Biochemist: The target is a plasmid stabilization system protein from Methylobacteriaceae, and the site is a helical surface beside a strand.

Target: MKLEISRRAARRLHEIADYIHRENPSAALHVQRTIRAAFALLATYPDAGRVVRPKLRRFVVPRLPYLIYYTVDETIDAVIIVTIRHAAQRRQN

Starting nanobody, numbered sequentially: QLQLVESGGGLVQAGGSMRLSCAASRNFDAYVMGWHRQAPGKQRELVAKITPTSTNYADSVKGRFTISRDNTKNTVYLQMNSLKVEDTAVYYCAADSWFTGDSYWGQGTQVTVSS

Predicted complex (target, then binder):
Amino acid sequence: MKLEISRRAARRLHEIADYIHRENPSAALHVQRTIRAAFALLATYPDAGRVVRPKLRRFVVPRLPYLIYYTVDETIDAVIIVTIRHAAQRRQN
Amino acid sequence: QLQLVESGGGLVQAGGSMRLSCAASRNFDAYVMGWHRQAPGKQRELVAKITPTSTNYADSVKGRFTISRDNTKNTVYLQMNSLKVEDTAVYYCAADSWFTGDSYWGQGTQVTVSS
């Protein structure tokens, strides 16, 4: 399936990138590559994430404290990334 | 796929101003948008970049150049003030996806600063 990133998810990803570059720049490339690999996996295996509500799935990024929330839209053959949250910050929305 | 088209280049006198535009074929929120330049015989260098959350500038242009974006027009701008002869280059718009590794480039627009 193709991968689509919502405006909300894009903003969150840039916030994550900004935070890592500021606080731990040596880790920035590793975080980038790990999230890229997670997106590639979800595009190939859309059912990899746990269903947490109707039409919404959650995927835990391996070895990082990030949760990817996404939907699958079969009508356009796409995985849509809805948001990304830090595992310790679930209540911030 | 993302297509980028630059415009606004030309000839300007030193000390003058010029605005470059980069029209994108679709929404670019997921990309780091940027302006690069390549002077004759030199390597291409980053001039400025912008995301929804940040901007960055090369030291050589800080205080003189301003990058901005208009999401309703899918366009990125580079306002260039106090131009110097050393700013003469082909200016390229680029889009880099942090999350897929995809990179897209425009064809470039010539900026020539005369003394």

Structural biologist: All structures and binding effects here are model predictions, so experiments might disagree.

Biochemist: The first step is A30Q+V32S+T100E. Nanobody Ala30 rests on target Ile5, while the other two only graze the target. How is binding affected?

Structural biologist: Negatively, by prediction. Glu100 reaches target Ile5, but Gln30 only brushes it, and Ser32 stays peripheral. Position 30 may prefer a nonpolar side chain.

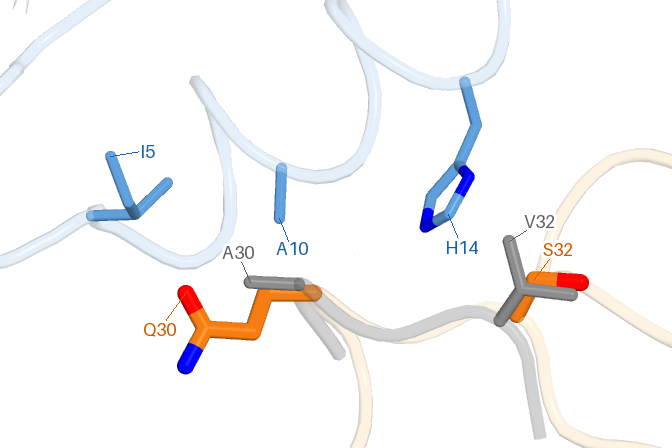
A30Q+V32S near target Ile5, Ala10 and His14, with old side chains gray, new ones orange and target residues blue. These views use one predicted model apiece and draw its polar contacts as dashes; only those that persist from model to model count as bonds in the text.

Biochemist: Asp29 forms a salt bridge with target Arg7, and Phe99 lies against target Ile5, Leu13 and Phe39. Is D29N+F99Y predicted to bind more strongly?

Structural biologist: No, more weakly. Tyr99 leaves target Ile5 and hydrogen-bonds to the target's His14 backbone. Neutral Asn29 loses the salt bridge, a plausible cost.

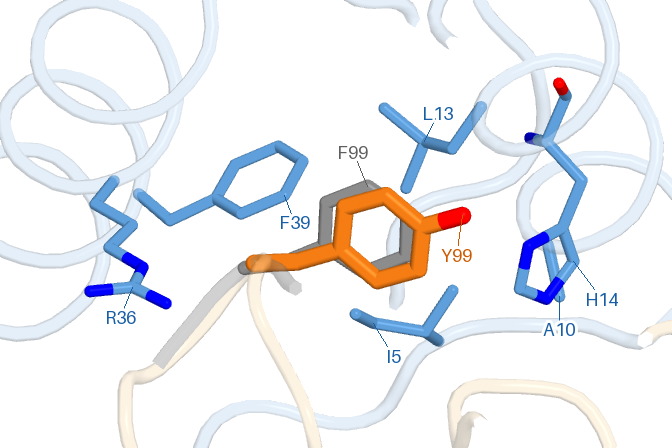
F99Y near target Ile5, Leu13, His14 and Phe39.

Biochemist: D29N+P52V+F99L changes those same residues plus Pro52, which touches target His14. Would it compromise the hold?

Structural biologist: Yes, severely, the model suggests. No reliable pose emerges, so contacts cannot explain why.

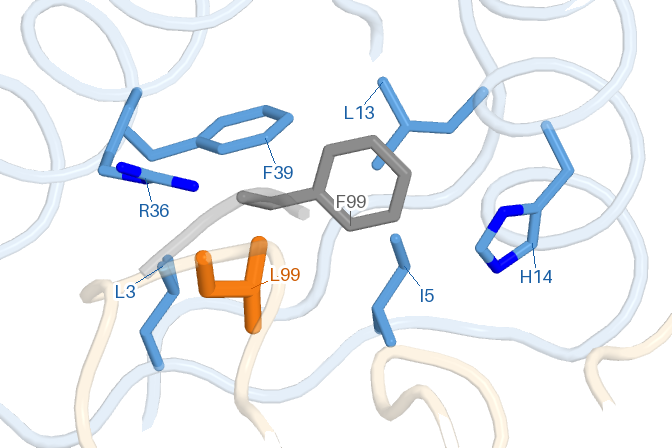
F99L near target Ile5, Leu13 and Phe39.

Biochemist: Asn27 and Ser54 skim target Arg7 and Asp18, respectively, while Trp98 sits against target Ala17 and Gln32. Is N27W+S54N+W98H an improvement?

Structural biologist: No, a predicted regression. Trp27 leans on target Arg7, and His98 hydrogen-bonds to target Gln32 and Arg36 but leaves Ala17. Its smaller ring probably covers the helices less well.

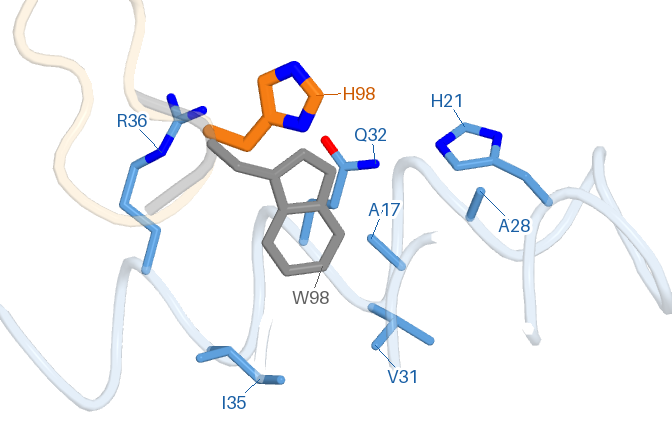
W98H near target Ala17, Gln32 and Arg36.

Biochemist: In CDR3, Asp96 has no stable contact, Phe99 occupies its hydrophobic patch, and Gly101 grazes target Arg36. How does D96T+F99Y+G101D affect binding?

Structural biologist: Very positively, by prediction, making this the running best. Asp101 forms a salt bridge with target Arg36. Tyr99 lies along target Leu3, Glu4 and Ile5, hydrogen-bonding to the Ile5 backbone, while Thr96 has no steady partner. The new polar contacts probably help, though their shares are unresolved.

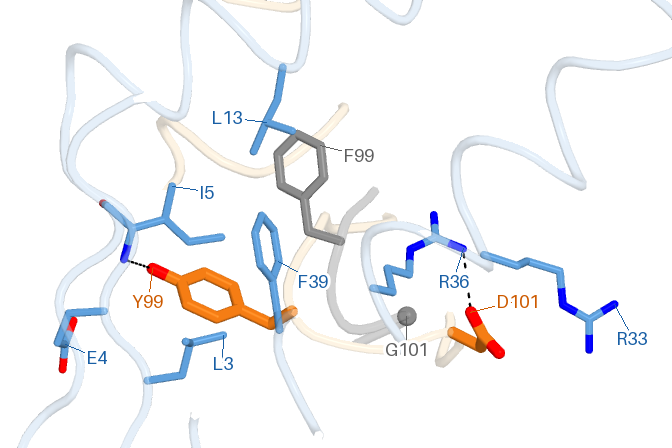
F99Y+G101D near target Leu3, Glu4, Ile5 and Arg36.

Biochemist: From that design comes R26P+Y31E+S54M. Arg26 has no lasting contact, and Tyr31 and Ser54 brush target His14 and Asp18. Is stronger binding predicted?

Structural biologist: No, much weaker, with no dependable pose. Perhaps these peripheral residues support the loops' shape.

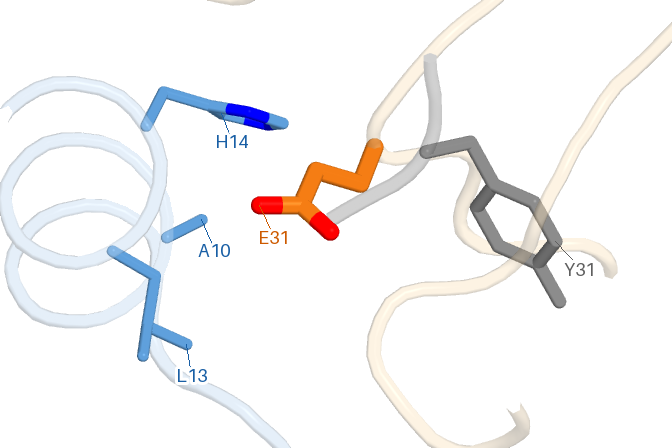
Y31E laid onto the earlier pose, near target Ala10, Leu13 and His14.

Biochemist: Asp101 pairs with target Arg36, while Thr96 and Asp102 lack steady partners. Would T96D+D101G+D102S compromise the hold?

Structural biologist: Yes, a large loss is expected. Gly101 cannot form the salt bridge, and Tyr99 loses its hydrogen bond to target Ile5. Tyrosine alone seems insufficient to sustain the earlier gain.

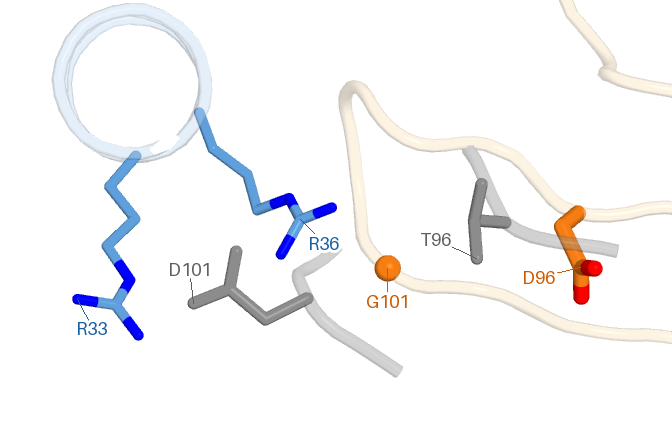
D101G+T96D near target Arg33 and Arg36.

Biochemist: Thr51 touches target His14, Tyr99 lines the target's strand, and Asp101 pairs with target Arg36. Is T51S+Y99F+D101E an improvement?

Structural biologist: No, a large predicted regression. Ser51 keeps its contact and Glu101 the salt bridge, but Phe99 moves among target Leu13, Ile16, Ala17, Ile35 and Phe39. The missing hydroxyl, the longer acid or threonine's lost methyl could each matter.

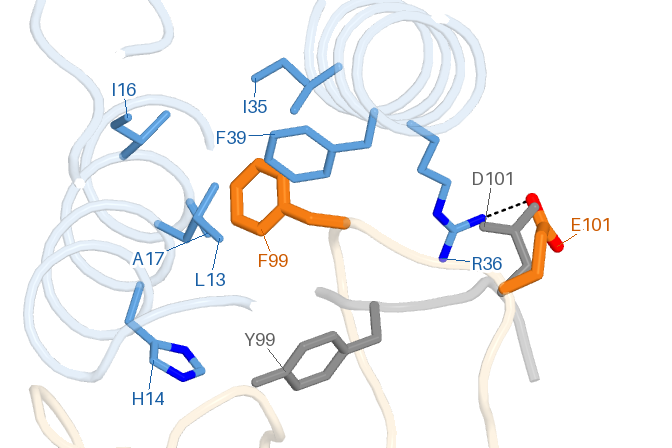
Y99F+D101E near target Leu13, Ile35, Arg36 and Phe39, with the old binder laid onto the new pose.

Biochemist: Y31R+Y99F changes Tyr31, at the edge of target His14, and Tyr99 on the target's strand. Is it predicted to bind more strongly?

Structural biologist: No, far more weakly, and its placement is uncertain. Losing the hydroxyl at 99 is again suspect, but so is Arg31.

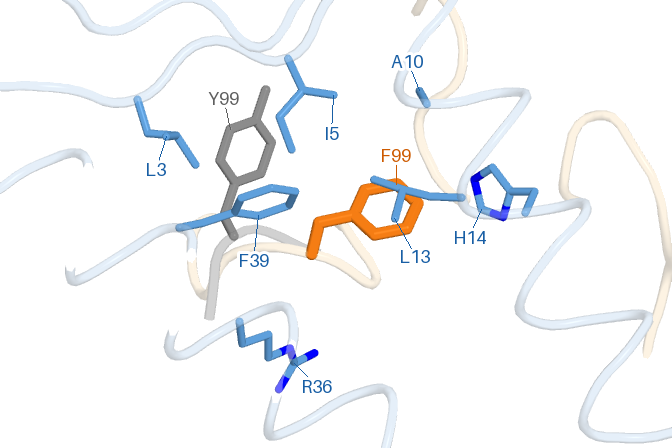
Y99F near target Leu3, Ile5, Leu13 and Phe39.

Biochemist: Arg26 makes no steady contact, and Ala30 rests on target Ile5. Would R26L+A30F compromise the hold?

Structural biologist: Unlikely; the modelled hold tightens, and this becomes the running best. Phe30 spans target Ile5 and Leu13, its backbone hydrogen-bonding to target His14. Nanobody Trp98 trades target Leu13 and Ile35 for Ala17, His21 and Ala28. The added ring plausibly fills hydrophobic space, although Leu26, without a stable contact, might help indirectly.

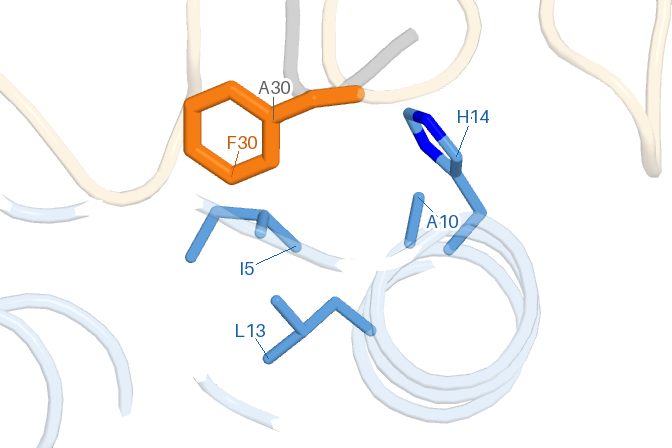
A30F near target Ile5, Ala10, Leu13 and His14.

Biochemist: The next step, F30D+P52Y, replaces that ring and the proline against target His14. How is binding affected?

Structural biologist: Very negatively, by prediction, with no trustworthy pose. A carboxylate probably suits the hydrophobic patch poorly, and tyrosine may crowd target His14.

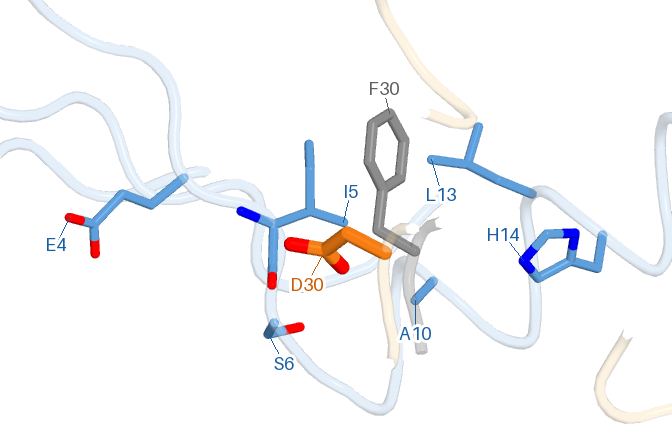
F30D laid onto the earlier pose, near target Ile5, Leu13 and His14.

Biochemist: Thr53 hydrogen-bonds to target Asp18, Ser97 skims target Arg36, and Tyr99 now nestles among target Leu13, Ala17, Ile35 and Phe39. Is T53N+S97D+Y99R an improvement?

Structural biologist: No, a steep predicted regression, without a credible pose. Burying arginine's charge among nonpolar residues is one possible cause.

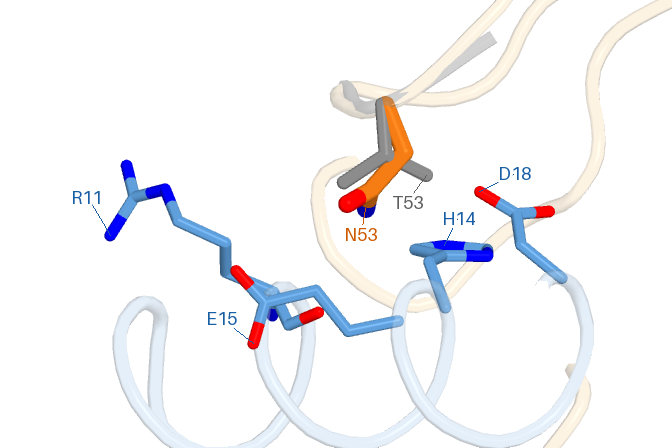
T53N laid onto the earlier pose, near target His14, Glu15 and Asp18.

Biochemist: Phe30 covers target Ile5 and Leu13, and Thr51 meets target His14. Is F30A+T51S predicted to bind more strongly?

Structural biologist: No, far more weakly. Ser51 retains its contact, but Ala30 merely grazes target Ala10 and His14, and nanobody Trp98 loses target His21, Ala28 and Val31. The ring may help seat the whole nanobody, though Ser51 could share the blame.

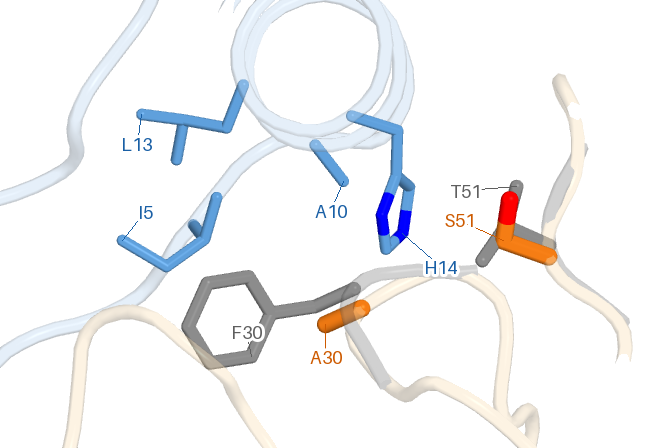
F30A+T51S near target Ile5, Leu13 and His14.

Biochemist: Tyr31 and Ser54 lightly touch target His14 and Asp18, and Thr100's backbone hydrogen-bonds to target Arg36. Would Y31L+S54M+T100R compromise the hold?

Structural biologist: Yes, it is expected to weaken greatly. No pose is convincing, so repulsion between nanobody Arg100 and target Arg36 is only a guess.

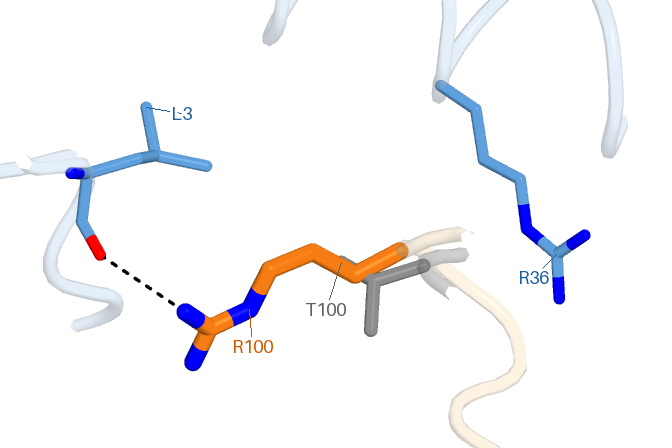
T100R near target Leu3 and Arg36.

Biochemist: F30V+T53E alters the ring on target Ile5 and Leu13 and the threonine bonded to target Asp18. Is that an improvement?

Structural biologist: No, a major computed regression. Val30 settles on target Ala10 instead, and Glu53 lies against target His14 and Glu15. Reduced hydrophobic coverage and repulsion between the glutamates probably both hurt.

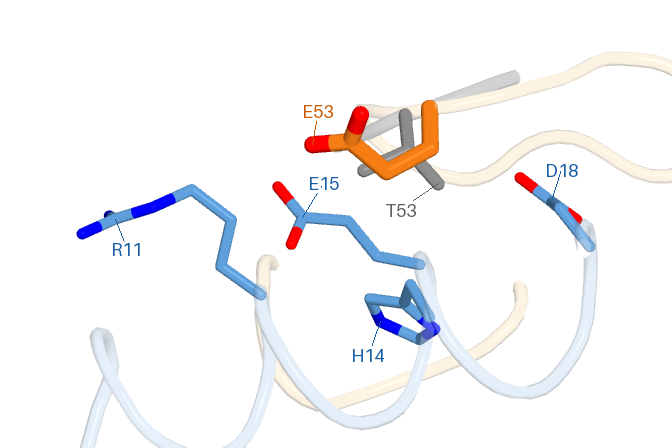
T53E near target His14, Glu15 and Asp18.

Biochemist: Tyr31 and Val32 graze target His14, while Thr51 presses against it. How does Y31G+V32I+T51N affect binding?

Structural biologist: Very negatively, in the model. No clear pose offers an explanation, though glycine may loosen CDR1.

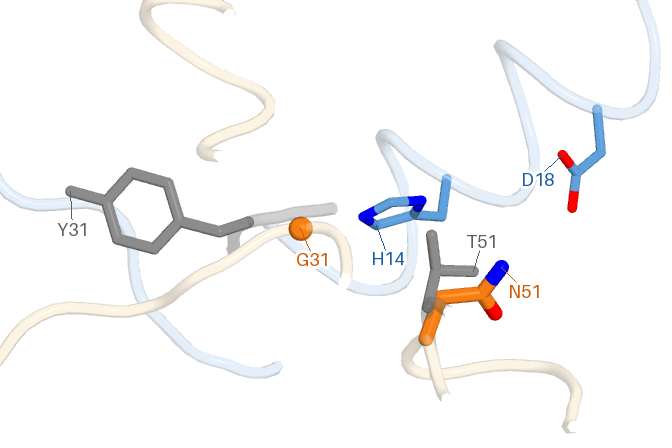
T51N+Y31G near target His14 and Asp18.

Biochemist: Which design is best overall?

Structural biologist: The one carrying R26L+A30F+D96T+F99Y+G101D, predicted to bind far better than the start, with a confidently modelled interface.

Final nanobody: QLQLVESGGGLVQAGGSMRLSCAASLNFDFYVMGWHRQAPGKQRELVAKITPTSTNYADSVKGRFTISRDNTKNTVYLQMNSLKVEDTAVYYCAATSWYTDDSYWGQGTQVTVSS

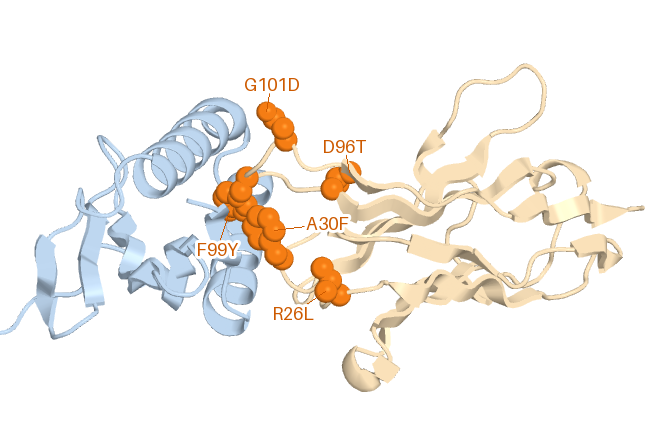
The final complex, with the target pale blue, the nanobody pale orange and mutated side chains as orange spheres.

Biochemist: What does this target want from a binder?

Structural biologist: The predictions favor aromatic side chains on its hydrophobic surface. Nanobody Phe30 covers target Ile5 and Leu13, and Trp98 spans target Ala17, His21, Ala28, Val31 and Gln32. Tyr99 meets target Ile35 and Phe39 while hydrogen-bonding to the target backbone at Leu13 and Ala17.

They also favor aspartates at nanobody positions 29 and 101, facing target Arg7 and Arg36, and compact Thr51, Pro52 and Thr53 around target His14, with Thr53 bonding to target Asp18.

Because mutations come in groups, individual preferences remain inferences. Still, the predictions argue against small or polar residues at nanobody position 30, a smaller ring at 98, an acid at 53, arginine at 99 or 100, and replacing Tyr31 just because its contact looks slight.